Mutational analysis of a minibinder against a gar galectin

The edge of a β-sheet poses an awkward chemical problem for a binder. Its backbone amides and carbonyls are already satisfied by water, so a partner must replace those hydrogen bonds in good register while accommodating a mixture of nonpolar and charged side chains. Here such a site, on a galectin from the gar family (Lepisosteidae), was approached with a 76-residue minibinder. All structures and effects described were computed rather than measured, and remain plausible but unverified predictions.

Target sequence: MSEVCVRNLAFKAGQTMKVKAAINSDASCFSINIGHSENDLALHFNPRFNAHGDSNTIVCNSRQGGAWGSEQRESVFPFQAGETFKVYITHNKDSFQVKLPDGNVVTFPNRHGDDMYNYFHMDGNAKFVSIKVD

Starting binder: QKKEKEFIVRNTYHLVDGILVIVDEKMNEKELKKYLEAPKVSTGKYRAILPDPLIIELDEKGEEILLKKEIFQEIN

This is the structural model for those sequences.
């Protein structure tokens, strides 16, 4: 299991962040996190294969001052253990849009309401491959 | 139960506007060996301009073990 932290990569409203990663064959969960710091996350995107009482469920949340907000759960789960995936993330004042590998889009409110984030963190049972902001 | 040594592999990329992007990846010894053996290729507008990554050993608390690495630092 590896942890990756990318700092000073500006992600502005309207830009697209492409994240590529390889899911471990025995993965329980992983997360993609975007914000200002570990304690201030505008998007915590957490696919759970089998973790925290969830099975094949995407859970999204935010974190402010170290405190987690209200969880949002999705009805789709287009991730498979042992596969490499790409997701495309954008944001505006109202929300984040996460384009999933199957083409479905998860929408999560932009609770911080900022137009630029420069902290990226990936954790859990997926190996980071690449990040690109356009 | 021996505590496995951990490292941060720090890559720094120079953007066209002069901003430095810092990418830290935590690795154990086995992962570090694989990483150092793999070829590296720069792509897109985020290019690795610096020579080698900085390898930082971590202590048991997960904090960086400070060495005399001032030859890799710019003036503060």
């Amino acid at each position: 299991m590896s942890e990756v932290c990318v700092r000073n990569l500006a992600f502005k409203a309207g830009q697209t962040m492409k994240v590529k990663a390889a899911i471990n064959s025995d993965a329980s969960c992983f997360s993609i996190n975007i914000g200002h710091s570990e304690n201030d996350l505008a998007l915590h995107f957490n696919p759970r294969f089998n973790a925290h009482g969830d099975s094949n469920t995407i859970v999204c949340n935010s974190r402010q001052g170290g405190a987690w907000g209200s969880e949002q759960r999705e009805s789709v789960f287009p991730f498979q253990a042992g596969e490499t995936f790409k997701v495309y993330i954008t944001h505006n004042k109202d929300s984040f849009q996460v384009k999933l590998p199957d083409g479905n889009v998860v929408t999560f409110p932009n609770r911080h309401g900022d137009d630029m984030y420069n902290y990226f963190h990936m954790d859990g049972n997926a190996k980071f491959v690449s990040i690109k902001v356009d | 139960q021996k505590k496995e040594k951990e490292f941060i592999v720090r890559n720094t990329y120079h953007l066209v506007d002069g901003i430095l992007v810092i990418v830290d990846e935590k690795m154990n010894e086995k992962e570090l060996k694989k990483y150092l053996e793999a070829p590296k290729v720069s792509t897109g507008k985020y290019r690795a301009i610096l020579p080698d990554p900085l390898i930082i050993e971590l202590d048991e608390k997960g904090e960086e073990i400070l060495l005399k690495k001032e030859i890799f630092q710019e003036i503060n």

Initially, strand 2 of the binder lay along target residues E3 to L9, pairing its backbone through I22, D24 and K26 and packing through V21, V23 and E25. Each design was made from, and compared with, the best sequence so far, termed the template.

The first design was R10D+E25H+K45M. Binder R10 had sat near the like charge of target R7, E25 had packed on V4 and formed a salt bridge with K127, and K45 had made no steady contact. Predicted binding was reduced, and the template was retained. No reliable pose emerged, so the effect could not be assigned to any one mutation.

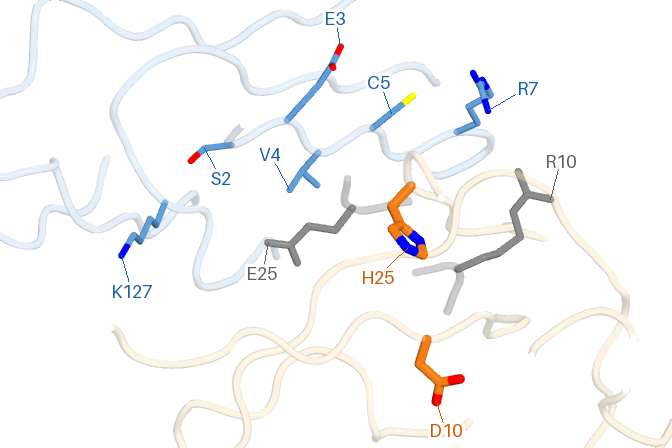
E25H and R10D near target V4, R7 and K127, with old side chains gray, new ones orange and target residues blue. Only one of the repeated predictions is pictured each time, with dashes for its possible hydrogen bonds; some don't hold up in repeat predictions, and the text doesn't count them.

I19T altered a strand 2 residue that had only grazed target N8. Predicted binding was improved, and this design became the template. The threonine packed against N8, suggesting that a smaller, partly polar side chain suited the neighboring amide.

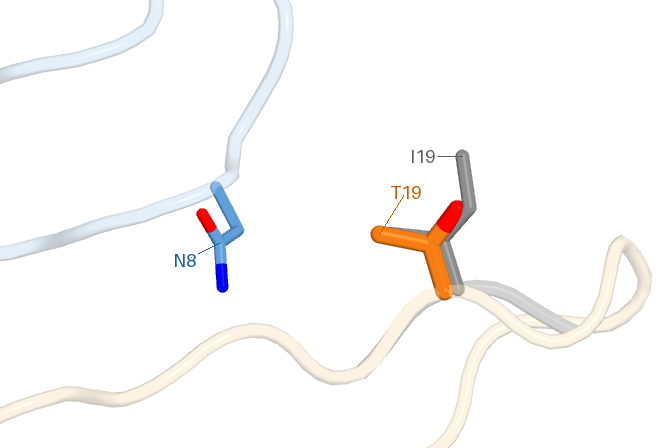
I19T beside target N8.

V21E replaced the valine that packed on target L9. Predicted affinity was much lower, and the mutation was discarded. The binder could no longer be placed with confidence, probably because a carboxylate is costly to strip of water beside a leucine.

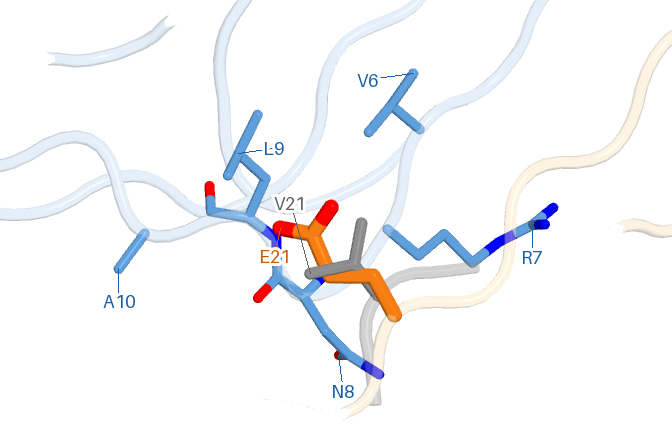
V21E, laid onto the earlier pose, near target V6, N8 and L9.

E25L+Y46H changed the glutamate that contacted target V4 and K127, along with a loop tyrosine that had touched L9, K132 and V133 in the starting design but now lacked a steady partner. The pair was inferior by the score and was not kept. Without a dependable pose, the contacts offered no explanation.

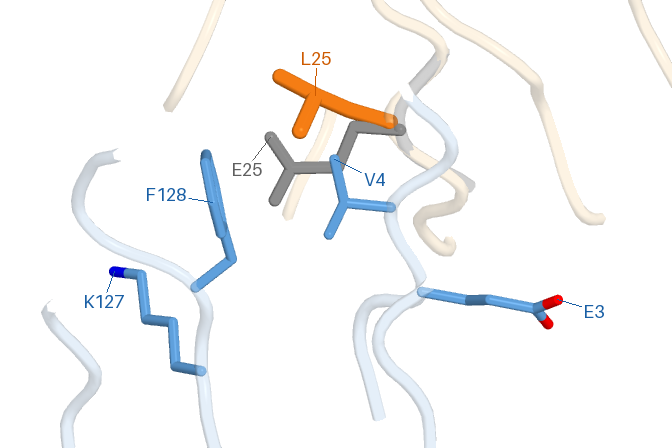
E25L near target V4, K127 and F128.

E25L+L36N+A38P combined the same replacement of E25 with mutations at two loop positions that had no stable target contact. This design was predicted to bind better and became the template. L25 still packed on V4, without the salt bridge, and the pose shifted to engage the target's C-terminal strand: binder P39 packed on F128, K40 paired with the backbone of I131, and V41 packed on I131. Proline may have stiffened the loop leading into binder strand 3, although no mutation was isolated.

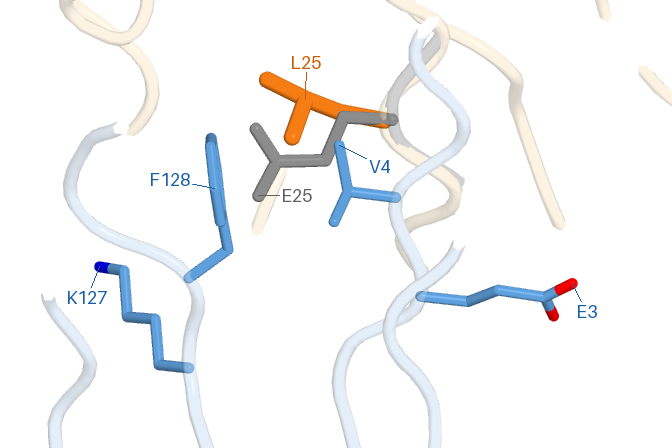
E25L with target E3, V4, K127 and F128.

In I22V+D24N+K40R, the original residues had paired with the backbones of target R7, C5 and I131, respectively, and D24 had also formed a salt bridge with R7. Predicted binding was essentially unchanged, so the template stood. The backbone bonds survived, while both the salt bridge and the close approach of binder R10 to R7 disappeared. R40 added a backbone bond to V129 and packed on S130, but neared the positive target K20. Gains and losses may have cancelled.

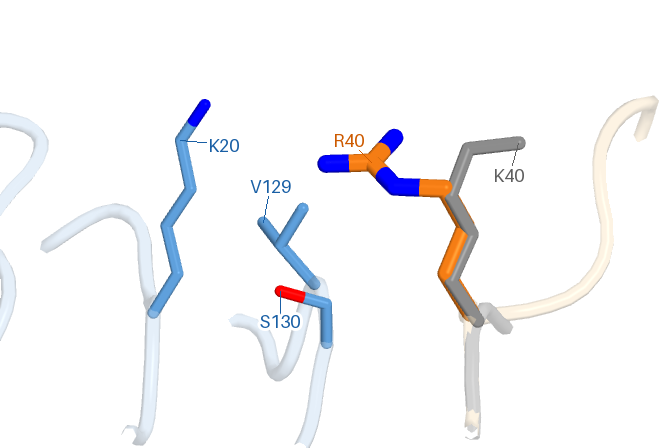
K40R near target K20, V129 and S130.

D24I+K40A+S42D again altered D24 and K40, together with S42, whose backbone paired with target I131 and V133. The design was predicted to bind more weakly and was set aside. I24 kept the bond to C5 but not the salt bridge, A40 merely brushed V129 and S130, and D42 packed on K132 without backbone pairing. Binder E31 gained a hydrogen bond to the backbone of M1 and R10 moved away from R7, but these changes apparently did not offset the unpairing of strand 3.

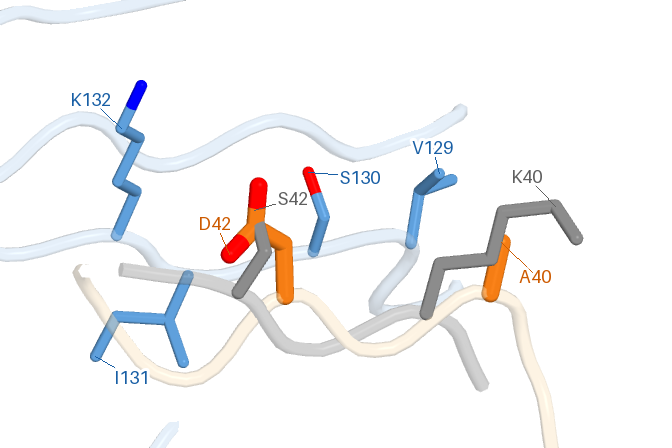
S42D and K40A near target V129 to K132, with the old binder laid onto the new pose.

L20E changed a strand 2 residue involved in a backbone hydrogen bond with target N8. Predicted affinity was lower, and leucine was retained. The binder adopted a different pose, with E20 only skimming F128 and V129. Since glutamate offers the same backbone, the leucine side chain may have helped hold the strand in position.

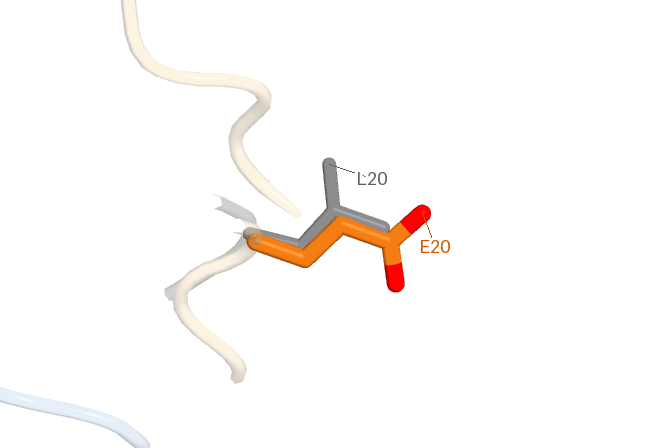
Position 20 in L20E, with the old binder laid onto the new pose.

T43V altered a strand 3 threonine in marginal contact with target L9, V133 and D134. The result was superior by the score and was carried forward. Valine remained in light contact with L9 and V133. Exchanging a hydroxyl for a methyl at nearly constant size plausibly suited these nonpolar neighbors.

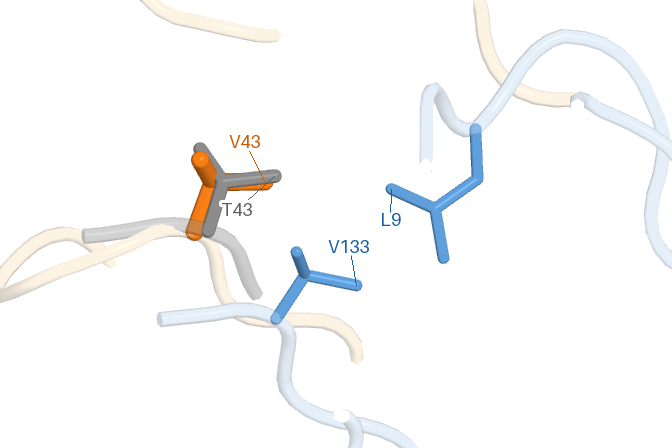
T43V beside target L9 and V133.

Y46H+P53E involved a loop residue and a strand 4 residue, neither in steady contact with the target. Predicted binding was improved, and both mutations entered the template. The new residues also stayed off the interface, but binder R10 no longer lay close to target R7, which may have relieved repulsion. Y46H had earlier been part of an inferior design, so its own contribution was unclear.

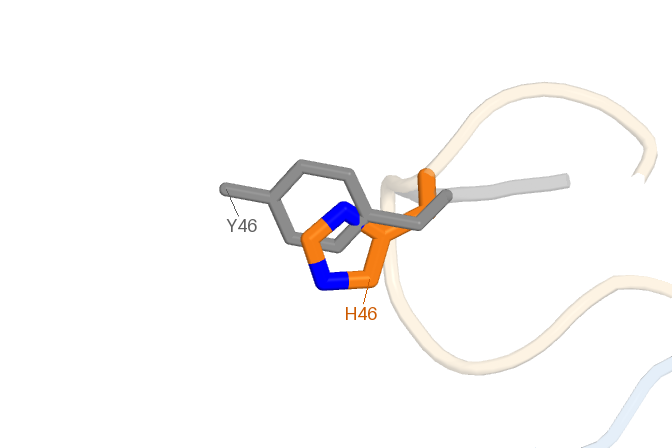
Y46H, with no target residue close enough to be drawn.

L20F+V23D+K40F changed the leucine bonded to target N8, the valine packed on V6, and the lysine now paired with V129 and I131. The design was predicted to bind far worse and was dropped. No credible pose remained. A charge placed against V6 was a likely cause, though either phenylalanine could have contributed.

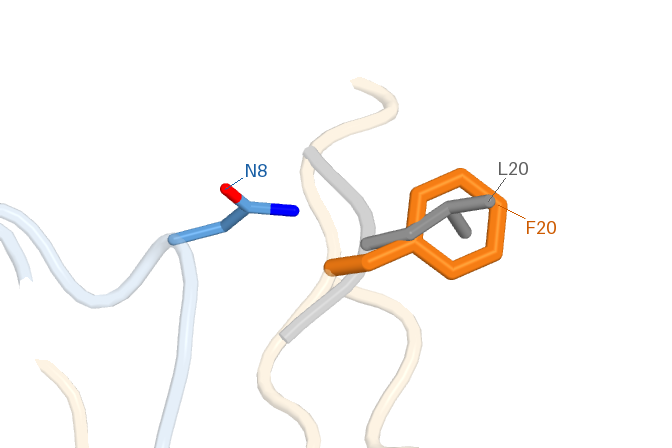
L20F, laid onto the earlier pose, beside target N8.

V43W replaced the valine that lightly touched target L9 and V133. Predicted binding was greatly reduced, and valine stayed. Tryptophan found no steady contact, and binder R10 again approached R7. Taken with T43V, this suggested room for a small nonpolar group but not an indole.

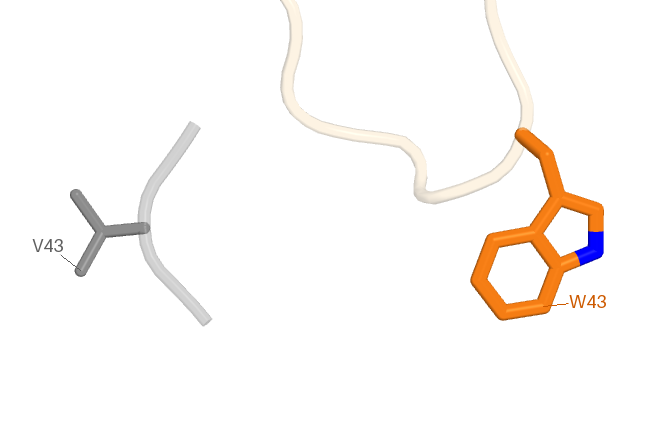
Position 43 in V43W, with the old binder laid onto the new pose.

H14R+K34D+D52R changed charges in strand 1, helix 1 and strand 4, at positions without stable target contacts. Predicted affinity was higher, and the design became the template. None of the replacements engaged the target, so the contacts did not explain the gain.

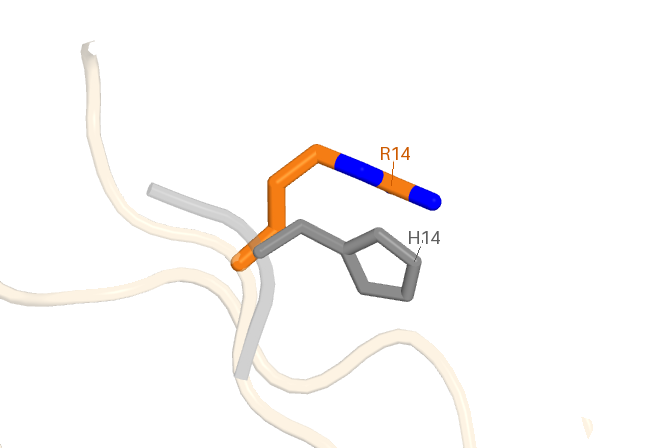
H14R, with no target residue near enough to be shown.

L25Y enlarged the residue packed on target V4. This design was predicted to bind worse and was not adopted. Tyrosine packed on both V4 and F128 and hydrogen-bonded to the F128 backbone. The extra contacts did not account for the result, though accommodating the ring may have strained the neighboring strands.

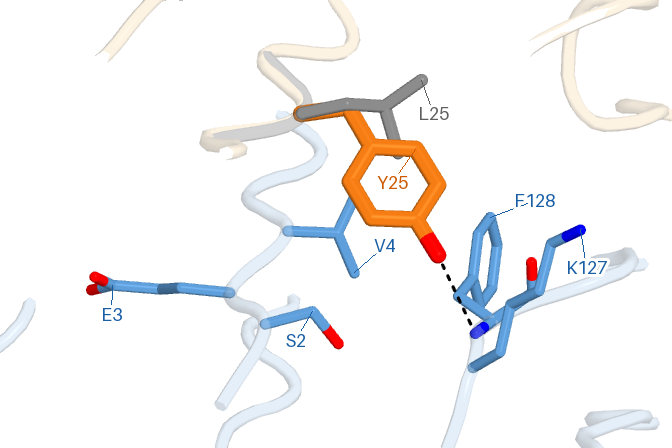
L25Y near target V4, K127 and F128.

D24E+S42R+G44S altered three backbone-pairing residues. D24 had bonded to target C5 and formed the R7 salt bridge, S42 had paired with I131 and V133 while packing on K132, and G44 had paired with V133. The combination was inferior by the score, leaving the template in place. All of these contacts persisted, so the cause was uncertain. Arginine beside K132, or the loss of glycine's flexibility, might have been unfavorable.

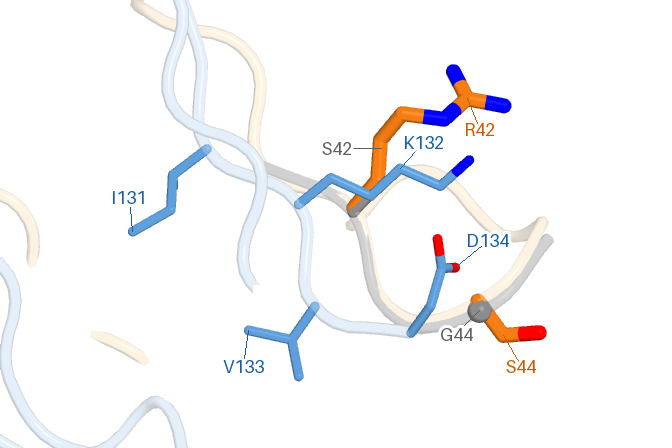
S42R and G44S along target I131 to D134.

V21H returned to the valine packed on target L9. The variant was predicted to bind much more weakly and was rejected. Histidine instead packed on N8 and hydrogen-bonded to its backbone, while the L20–N8 and I22–R7 bonds and the D24–R7 salt bridge were lost. As with glutamate, a larger polar group seemed unable to replace valine against L9.

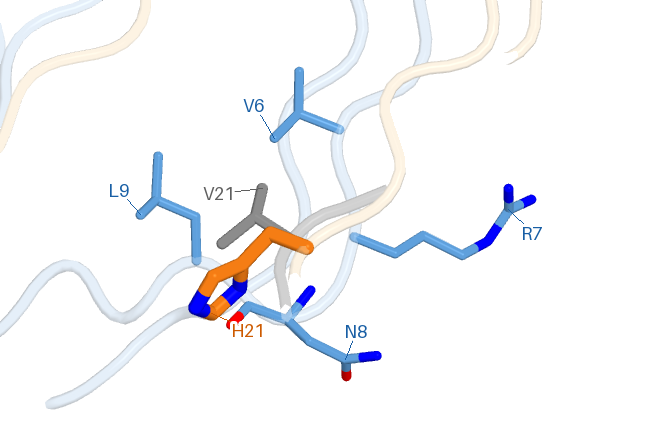
V21H near target R7, N8 and L9.

I22T changed the isoleucine paired with the backbone of target R7. Predicted affinity was far lower, and the template was kept. The pose changed, with T22 pairing to V129 and I131 instead. Because the similarly shaped valine had been tolerated within I22V+D24N+K40R, nonpolar character here probably helped to maintain the original arrangement.

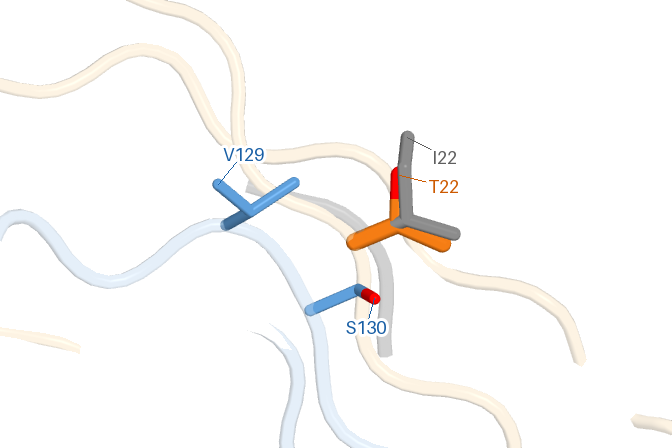
I22T near target V129 and S130, with the old binder laid onto the new pose.

The best design overall carried I19T, E25L+L36N+A38P, T43V, Y46H+P53E and H14R+K34D+D52R. It was predicted to bind far more tightly than the starting binder, with a confidently modelled interface.

Final binder: QKKEKEFIVRNTYRLVDGTLVIVDLKMNEKELKDYNEPPKVSVGKHRAILPRELIIELDEKGEEILLKKEIFQEIN

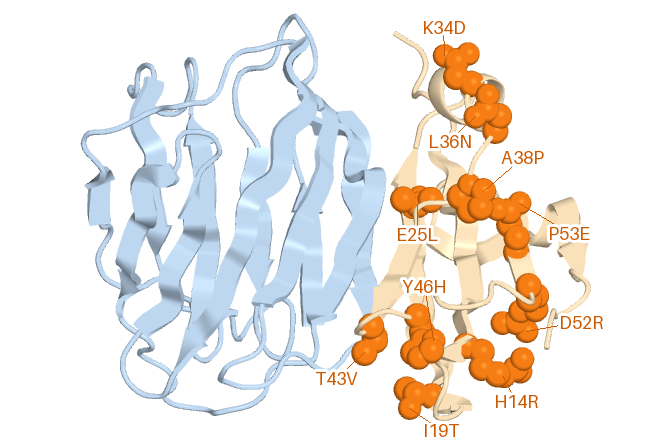
The final complex, with the target pale blue, the binder pale orange and side chains differing from the start as orange spheres.

The predictions favored a binder that paired with both terminal strands of the galectin. Binder L20, I22, D24 and K26 made backbone bonds along target E3 to N8, and K40, S42 and G44 did so along V129 to V133. Compact nonpolar side chains supplied most of the packing: V21 on target L9, V23 on V6, L25 on V4, P39 on F128 and V41 on I131. Threonine was preferred at binder position 19, valine at 43, and aliphatic residues at 20 and 22. The D24 salt bridge with target R7 was retained but did not appear essential. The predictions argued against polar or charged groups at positions 20 to 23, large aromatic rings at 25 and 43, and combinations that unpaired strand 3. Additional contacts alone did not ensure better predicted binding.